Minibinder design against a Pseudonocardiaceae DNA processing protein

The target was a DNA processing protein from Pseudonocardiaceae, or possibly one domain of it.

Target sequence: MTITDLLAARAFLLRATEPPAPAVGAFVVAHGPVEAVERIRSGAAPQAVLQEICNPRSRIDDDLAAIDAGRGRLLTPDDPGWPHGAFHSLSEHGLGAPLGLWVRGNAGLAESTRAAVSVVGSRAATGYGEHVAKTLGMDLSRSGVTVLASGAYGIDGHAHCGALLGPTPPIAVLACGVDVAYPQGHARLLDSVAHNGLLISEYPFGTRPTRPRFAARGRLLAALGVATVVVEAGLRSGAVAVAYTAAALGRRVYGVPGPITSAASTGVTDLFRAGVATPIAAADHITHQEGIR

Starting binder: RRRRHERIRRQLLDLLDEFADSDLDDSDDDYVYSKLWDIFNDFPSRHGFDDDVYDRLEEAFRDFYRSLNSGGNGDDALFELFDLLLDLLED

A model of the two together, with the target as the first chain:
Amino acid sequence: MTITDLLAARAFLLRATEPPAPAVGAFVVAHGPVEAVERIRSGAAPQAVLQEICNPRSRIDDDLAAIDAGRGRLLTPDDPGWPHGAFHSLSEHGLGAPLGLWVRGNAGLAESTRAAVSVVGSRAATGYGEHVAKTLGMDLSRSGVTVLASGAYGIDGHAHCGALLGPTPPIAVLACGVDVAYPQGHARLLDSVAHNGLLISEYPFGTRPTRPRFAARGRLLAALGVATVVVEAGLRSGAVAVAYTAAALGRRVYGVPGPITSAASTGVTDLFRAGVATPIAAADHITHQEGIR
Amino acid sequence: RRRRHERIRRQLLDLLDEFADSDLDDSDDDYVYSKLWDIFNDFPSRHGFDDDVYDRLEEAFRDFYRSLNSGGNGDDALFELFDLLLDLLED
């Protein structure tokens, strides 16, 4: 059994499933990735596993060629750079650990996420929210904290812009292939994140985003951060969902206060009222509370 | 003119938040498309569209209509529409 066989098996599983795939994940833990794939292809696997296989005839030749060409790499639980603790928390809560991660960039994921904060919020940020997200991103980076965000317009994008002004490599967690520039207006921003830090994704090359993929990606932001900060969010925002997932995983949640009359802050205000988020005014309110200096 | 672009951009980003964070309810898709179409009809046609961008926009609307009529998922076409419209307003 070669390293190429292990990578091929993981690449197949990532193309053949639509994450989260917890039954496949447990099956792979029990049998190893190569045997798991052989059993899945032959139909000799439990029905719960087979039900998670969307594309049983997935081809991975282009994925392996992209790795050989240096266009990305596949990080797996067998690598020393895998953040086992963070993803074990997903498994413990029935949320499904990733089977592997596609990566662009040279920073180490486990090392980077030892002190990482997820910065999340609306695409439709106000000027206040944009400024705060950028300032937080910069100040967190200057404190040695990895900024995690989605690369989306609005809060997340400004957090990335701020983090790139500091020395600590940022991470974008994507709902598309690491080769897909989404949103298109952030193509240059995402290239800068890849150059200075990491792009990571559960989705293979060429994959475009969908609503279920945005939701599934949210759990990775929740799990990889030691804390989550919501800067601006509406009541039904995905950022509020990330905050609740982070709290369920035992992570602290912080929020940026905004005017009670601002629709852009209603989700954050509700997180305060629910007792889920602690209000902050500066990055050192987070780093002090989390014991990061 | 610049304030009008900012208002339209905010409307598109609000709608994108609503769509991207919604469940896979088909009625939500029809609502989002209707709102997007309304914004597009107010969109100034003279903001210097490249022929390539305009062709991509027209094709994205056609792809979404085809997806709706076939009972398929319109996510790809809608996310492309949002991307193209937001890119046109960046200037």

Every structure and effect reported here came from computer prediction, and none was measured.

Step 1. The binder received D17->F and A20->M in helix 1 and D83->V in helix 4. D17 had formed a salt bridge with target R123 and hydrogen bonds to the R123 and A124 backbone, A20 had touched target F214, and D83 had hydrogen-bonded to the target's Q184 backbone. The variant was predicted to bind far worse than the starting design, which remained the incumbent. It could not be placed reliably, perhaps because F and V cannot make the aspartates' polar bonds.

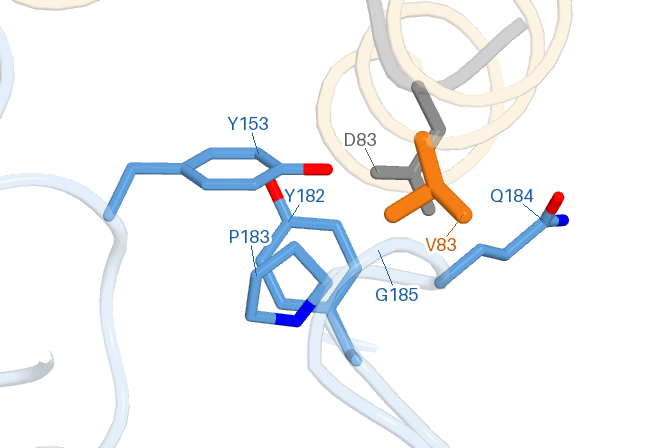
D83->V overlaid near target Y182, P183 and Q184, with the old side chain gray, the new one orange and target residues blue. Each close-up shows one of several predicted models, with close polar atoms joined by dashes; some don't hold up in repeat predictions, and the text doesn't count them.

Step 2. D29->E lengthened a helix 2 acid that paired with target R211. With it in place, predicted binding was about the same, and the incumbent stayed. The salt bridge survived, suggesting that either acid could reach the flexible arginine.

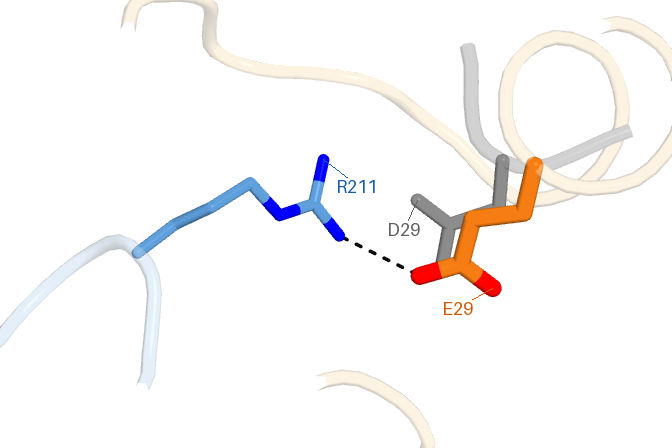
D29->E beside target R211.

Step 3. R46->V replaced a loop residue with no steady target contact. The variant was modelled to bind about as tightly as the incumbent and was not kept. V46 also stayed clear of the target, and a new salt bridge between binder E80 and target R208 brought no evident benefit.

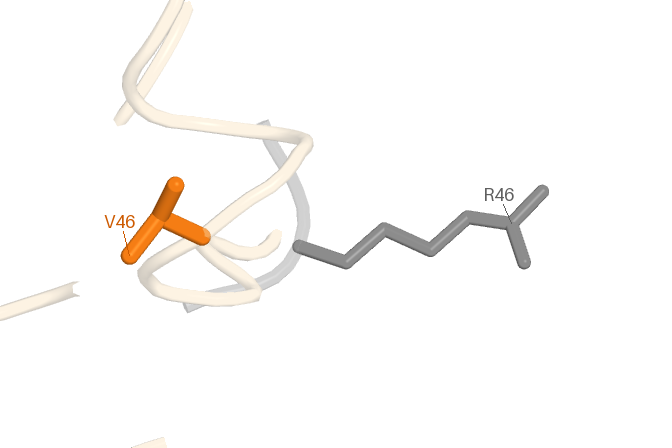
R46->V, with no target residue close enough to draw.

Step 4. L13->Q altered a helix 1 leucine nestled against target R123, A124 and Y153. Applied to the incumbent, it strongly disfavored predicted binding and was dropped. No dependable binding mode emerged. A polar amide probably suited this patch of aliphatic and aromatic carbon poorly.

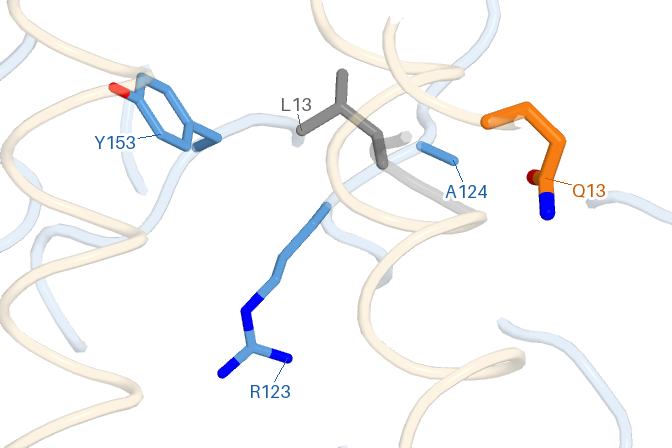
L13->Q overlaid near target R123, A124 and Y153.

Step 5. S45->G removed a loop side chain that made no lasting target contact. The change was predicted to be binding-neutral and was not adopted. Binder D76 now touched target R208, but G45 remained outside the interface, which likely explained the tolerance.

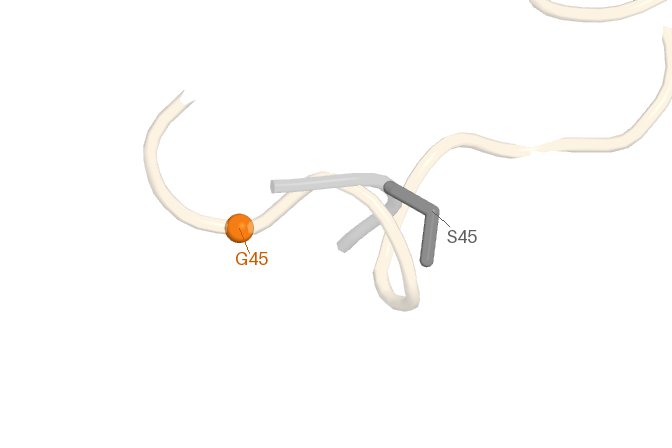
S45->G, with no target residue in drawing range.

Step 6. D17->N neutralized the partner of target R123, while D25->E in a loop and R56->D in helix 3 altered residues away from the interface. The binder bearing them was expected to stick far worse than the incumbent and was discarded. N17 hydrogen-bonded to target S122 and the R123 backbone but lacked the salt bridge and the bond to A124. Those losses were the likeliest cause, though D17->N was not tested alone.

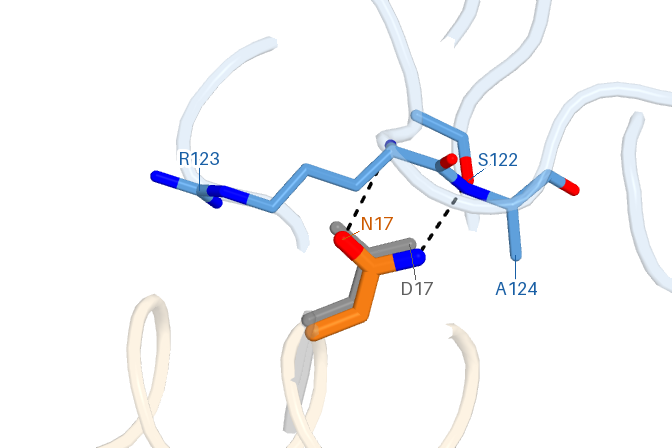
D17->N beside target S122, R123 and A124.

Step 7. L86->K replaced a helix 4 leucine resting on target Y153. The variant was predicted to bind far worse and was set aside. Its position on the target became uncertain, plausibly because a charged lysine made a poor cover for the tyrosine ring.

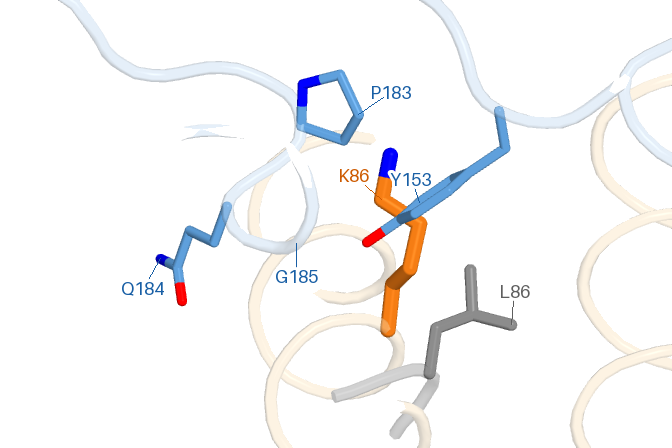
L86->K overlaid near target Y153, P183 and Q184.

Step 8. F19->Y in helix 1 came with F79->S and L86->P in helix 4. F19 had leaned on target R211, F79 on Y182, P209, T210 and F214, and L86 on Y153. With these changes, computed binding fell sharply, and the incumbent stayed. No convincing complex formed. Serine gave up a large aromatic surface and proline may have distorted the helix, but their effects could not be separated.

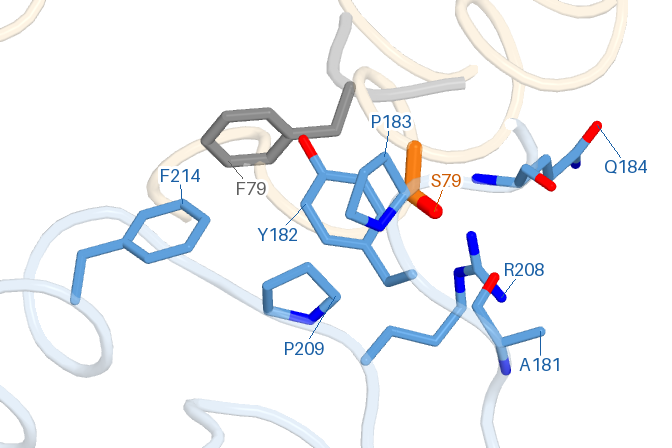
F79->S overlaid near target Y182, P209 and F214.

Step 9. The changes were D23->H in a loop, D42->E in helix 2 and D75->E in helix 4. D23 had grazed target R211, D42 had no steady contact, and D75 had touched target T210 and held R211 by a salt bridge and a backbone hydrogen bond. The variant was modelled to bind more tightly and became the incumbent. E75 kept those interactions, H23 brushed target R236 and E42 stayed clear, while contacts with target P183 and P209 lapsed. The contacts did not explain the improvement.

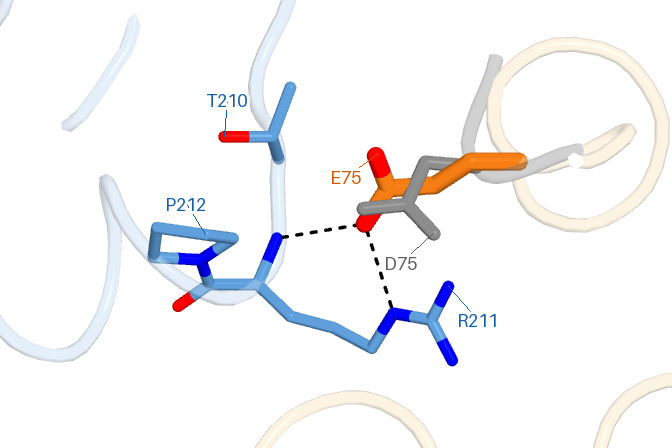
D75->E beside target T210, R211 and P212.

Step 10. L24->P altered a loop residue that had touched target R211 and P212 at the start but no longer did so steadily. Applied to the incumbent, it favored predicted binding and was carried forward. P24 lay against both residues, and its rigid ring may have held the loop in place.

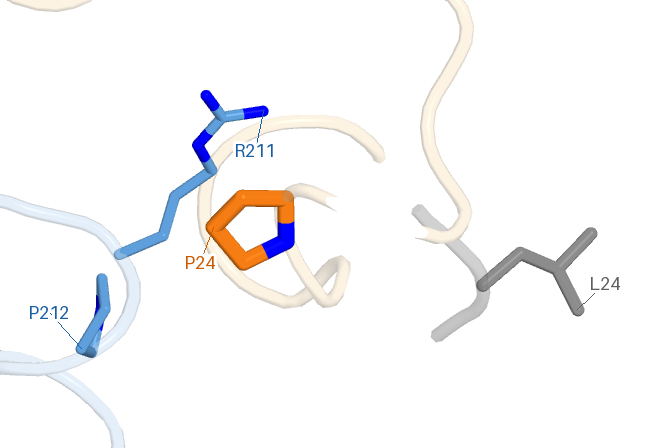
L24->P overlaid beside target R211 and P212.

Step 11. F19->L, A20->M and P24->I altered binder residues touching target R211, F214 and the R211/P212 pair, respectively. Together they were a large predicted loss for binding and were dropped. L19 still met R211 and M20 reached R123 as well as F214, but I24 only skimmed R211. Binder D26 gained a salt bridge to R211, while D83 lost its bond to target Q184. A looser loop or crowding by methionine could have been responsible.

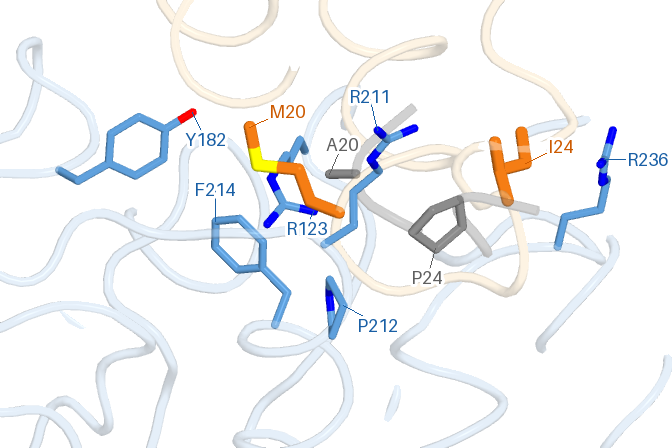
A20->M and P24->I near target R123, R211, P212 and F214.

Step 12. E80->D shortened a helix 4 acid that only just reached target R208. The binder bearing it was expected to stick about as well as the incumbent, which stayed. D80 formed a salt bridge with R208, and binder D76 touched it too. Such a pair may add little if water competes for both charges.

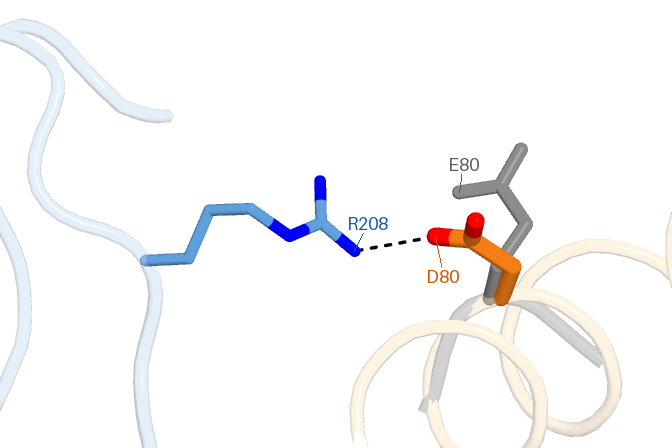
E80->D beside target R208.

Step 13. D21->E in helix 1 was combined with R56->W and E75->L. D21 had paired with target R123, touched S237 and hydrogen-bonded to the G238 backbone. R56 had brushed target Q184, and E75 had gripped R211. The variant was predicted to bind far worse and was not kept. E21 retained the salt bridge but lost the hydrogen bond, W56 made no steady contact, and L75 scarcely met R211. Losing polar anchors at both 21 and 75 probably contributed.

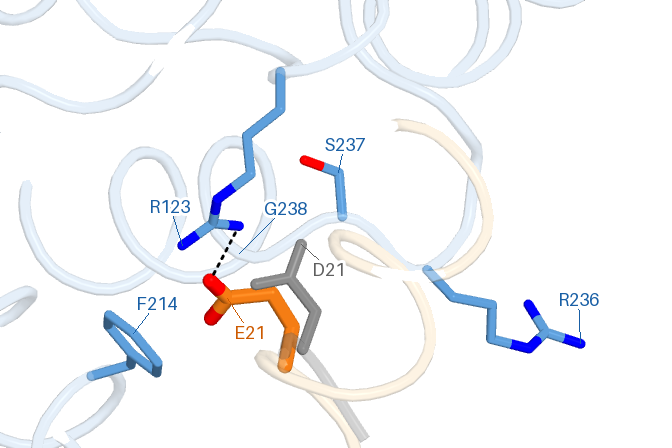
D21->E near target R123, S237 and G238.

Step 14. L13->V shortened the side chain lying against target R123, A124 and Y153. With it in place, modelled binding was much weaker, and the incumbent stayed. V13 missed Y153, which binder L16 now touched, and D17 lost its hydrogen bond to target A124. Taken with step 4, this suggested that the site needed leucine's reach as well as its nonpolar character.

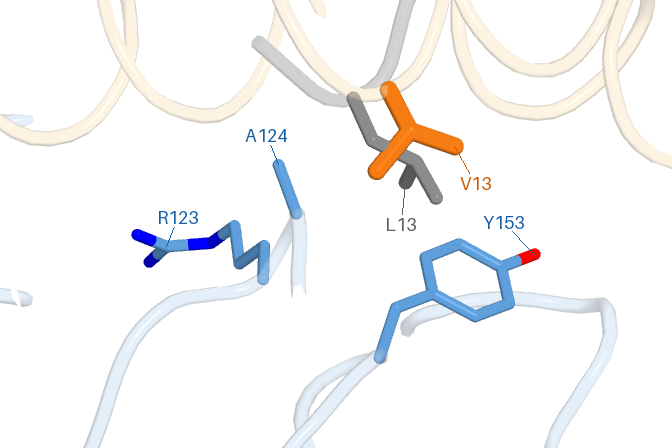
L13->V beside target R123, A124 and Y153.

Step 15. R10->H in helix 1 came with E80->D and L81->I in helix 4. R10 had by now only grazed target A124, E80 had grazed R208, and L81 had no steady contact. The variant was predicted to bind more tightly and became the incumbent. H10 settled against A124, D80 paired with R208, D76 gained a backbone hydrogen bond to R208, and I81 stayed off the target. Since E80->D alone had been neutral, the gain probably required at least one of the other changes.

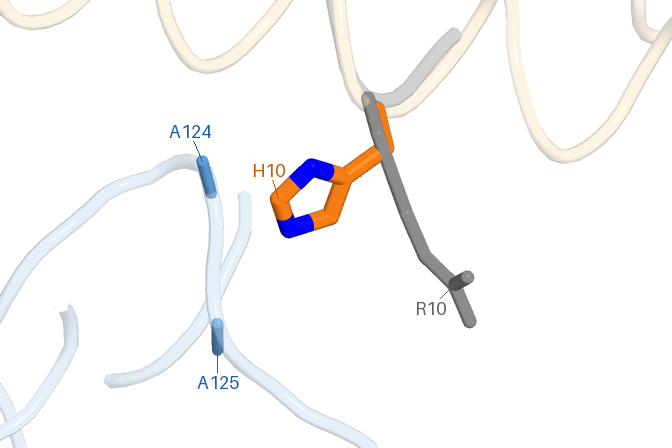
R10->H beside target A124 and A125.

Step 16. L16->Q altered a helix 1 contact with target R123, while R1->G at the N-terminus and L84->V in helix 4 altered residues off the interface. Applied to the incumbent, they disfavored predicted binding and were dropped. Q16 still touched R123 and hydrogen-bonded to target Y182, but binder F79 shifted from Y182 toward T210 and R211, and D76 lost its backbone bond and packing with R208. The new polar bond may not have repaid the disturbed packing.

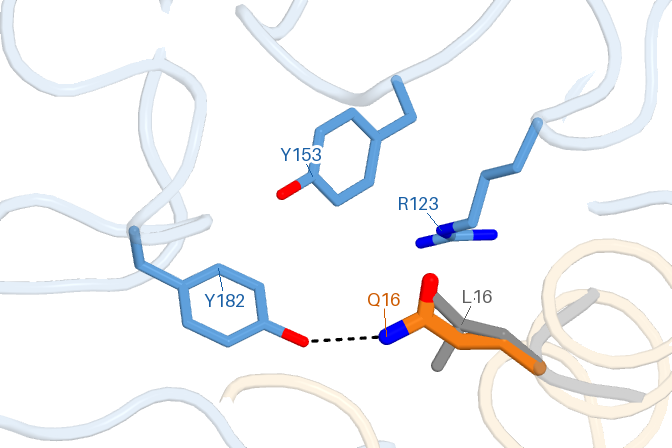
L16->Q near target R123, Y153 and Y182.

The best design came from step 15 and was predicted, with a confidently modelled interface, to bind far better than the start. It carried R10->H, D23->H, L24->P, D42->E, D75->E, E80->D and L81->I.

Final binder: RRRRHERIRHQLLDLLDEFADSHPDDSDDDYVYSKLWDIFNEFPSRHGFDDDVYDRLEEAFRDFYRSLNSGGNGEDALFDIFDLLLDLLED

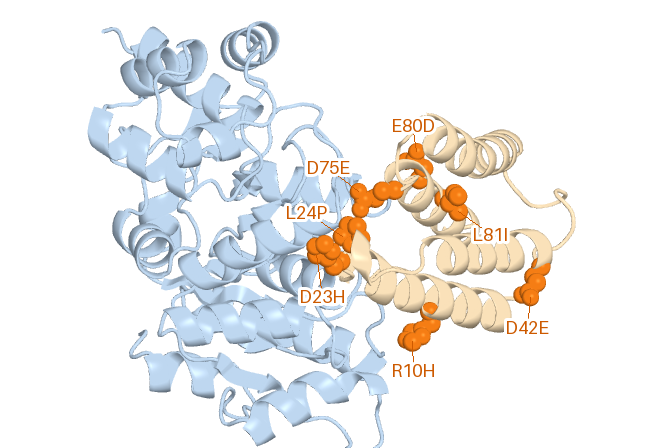
The final complex, with the target pale blue, the binder pale orange and side chains that differ from the start shown as orange spheres.

The predictions favored a binder that met the target's arginines with acids and covered its aromatic rings with nonpolar side chains. Binder D17 and D21 paired with target R123 and bonded to nearby backbone, and either D or E served at 29 and 75 opposite R211. D76 and D80 engaged R208, although the D80 salt bridge alone brought no gain. Single changes supported leucine at 13 and 86 against target Y153, and proline at 24 against R211 and P212. Combined changes gave weaker support for H10, L16, F19, a small residue at 20, F79 against target Y182 and F214, and D83 beside Q184.

The changes to avoid, by these predictions, were a polar or shorter side chain at 13, a charge at 86 and, less certainly, removing the acid at 17 or 75 or lengthening the one at 21.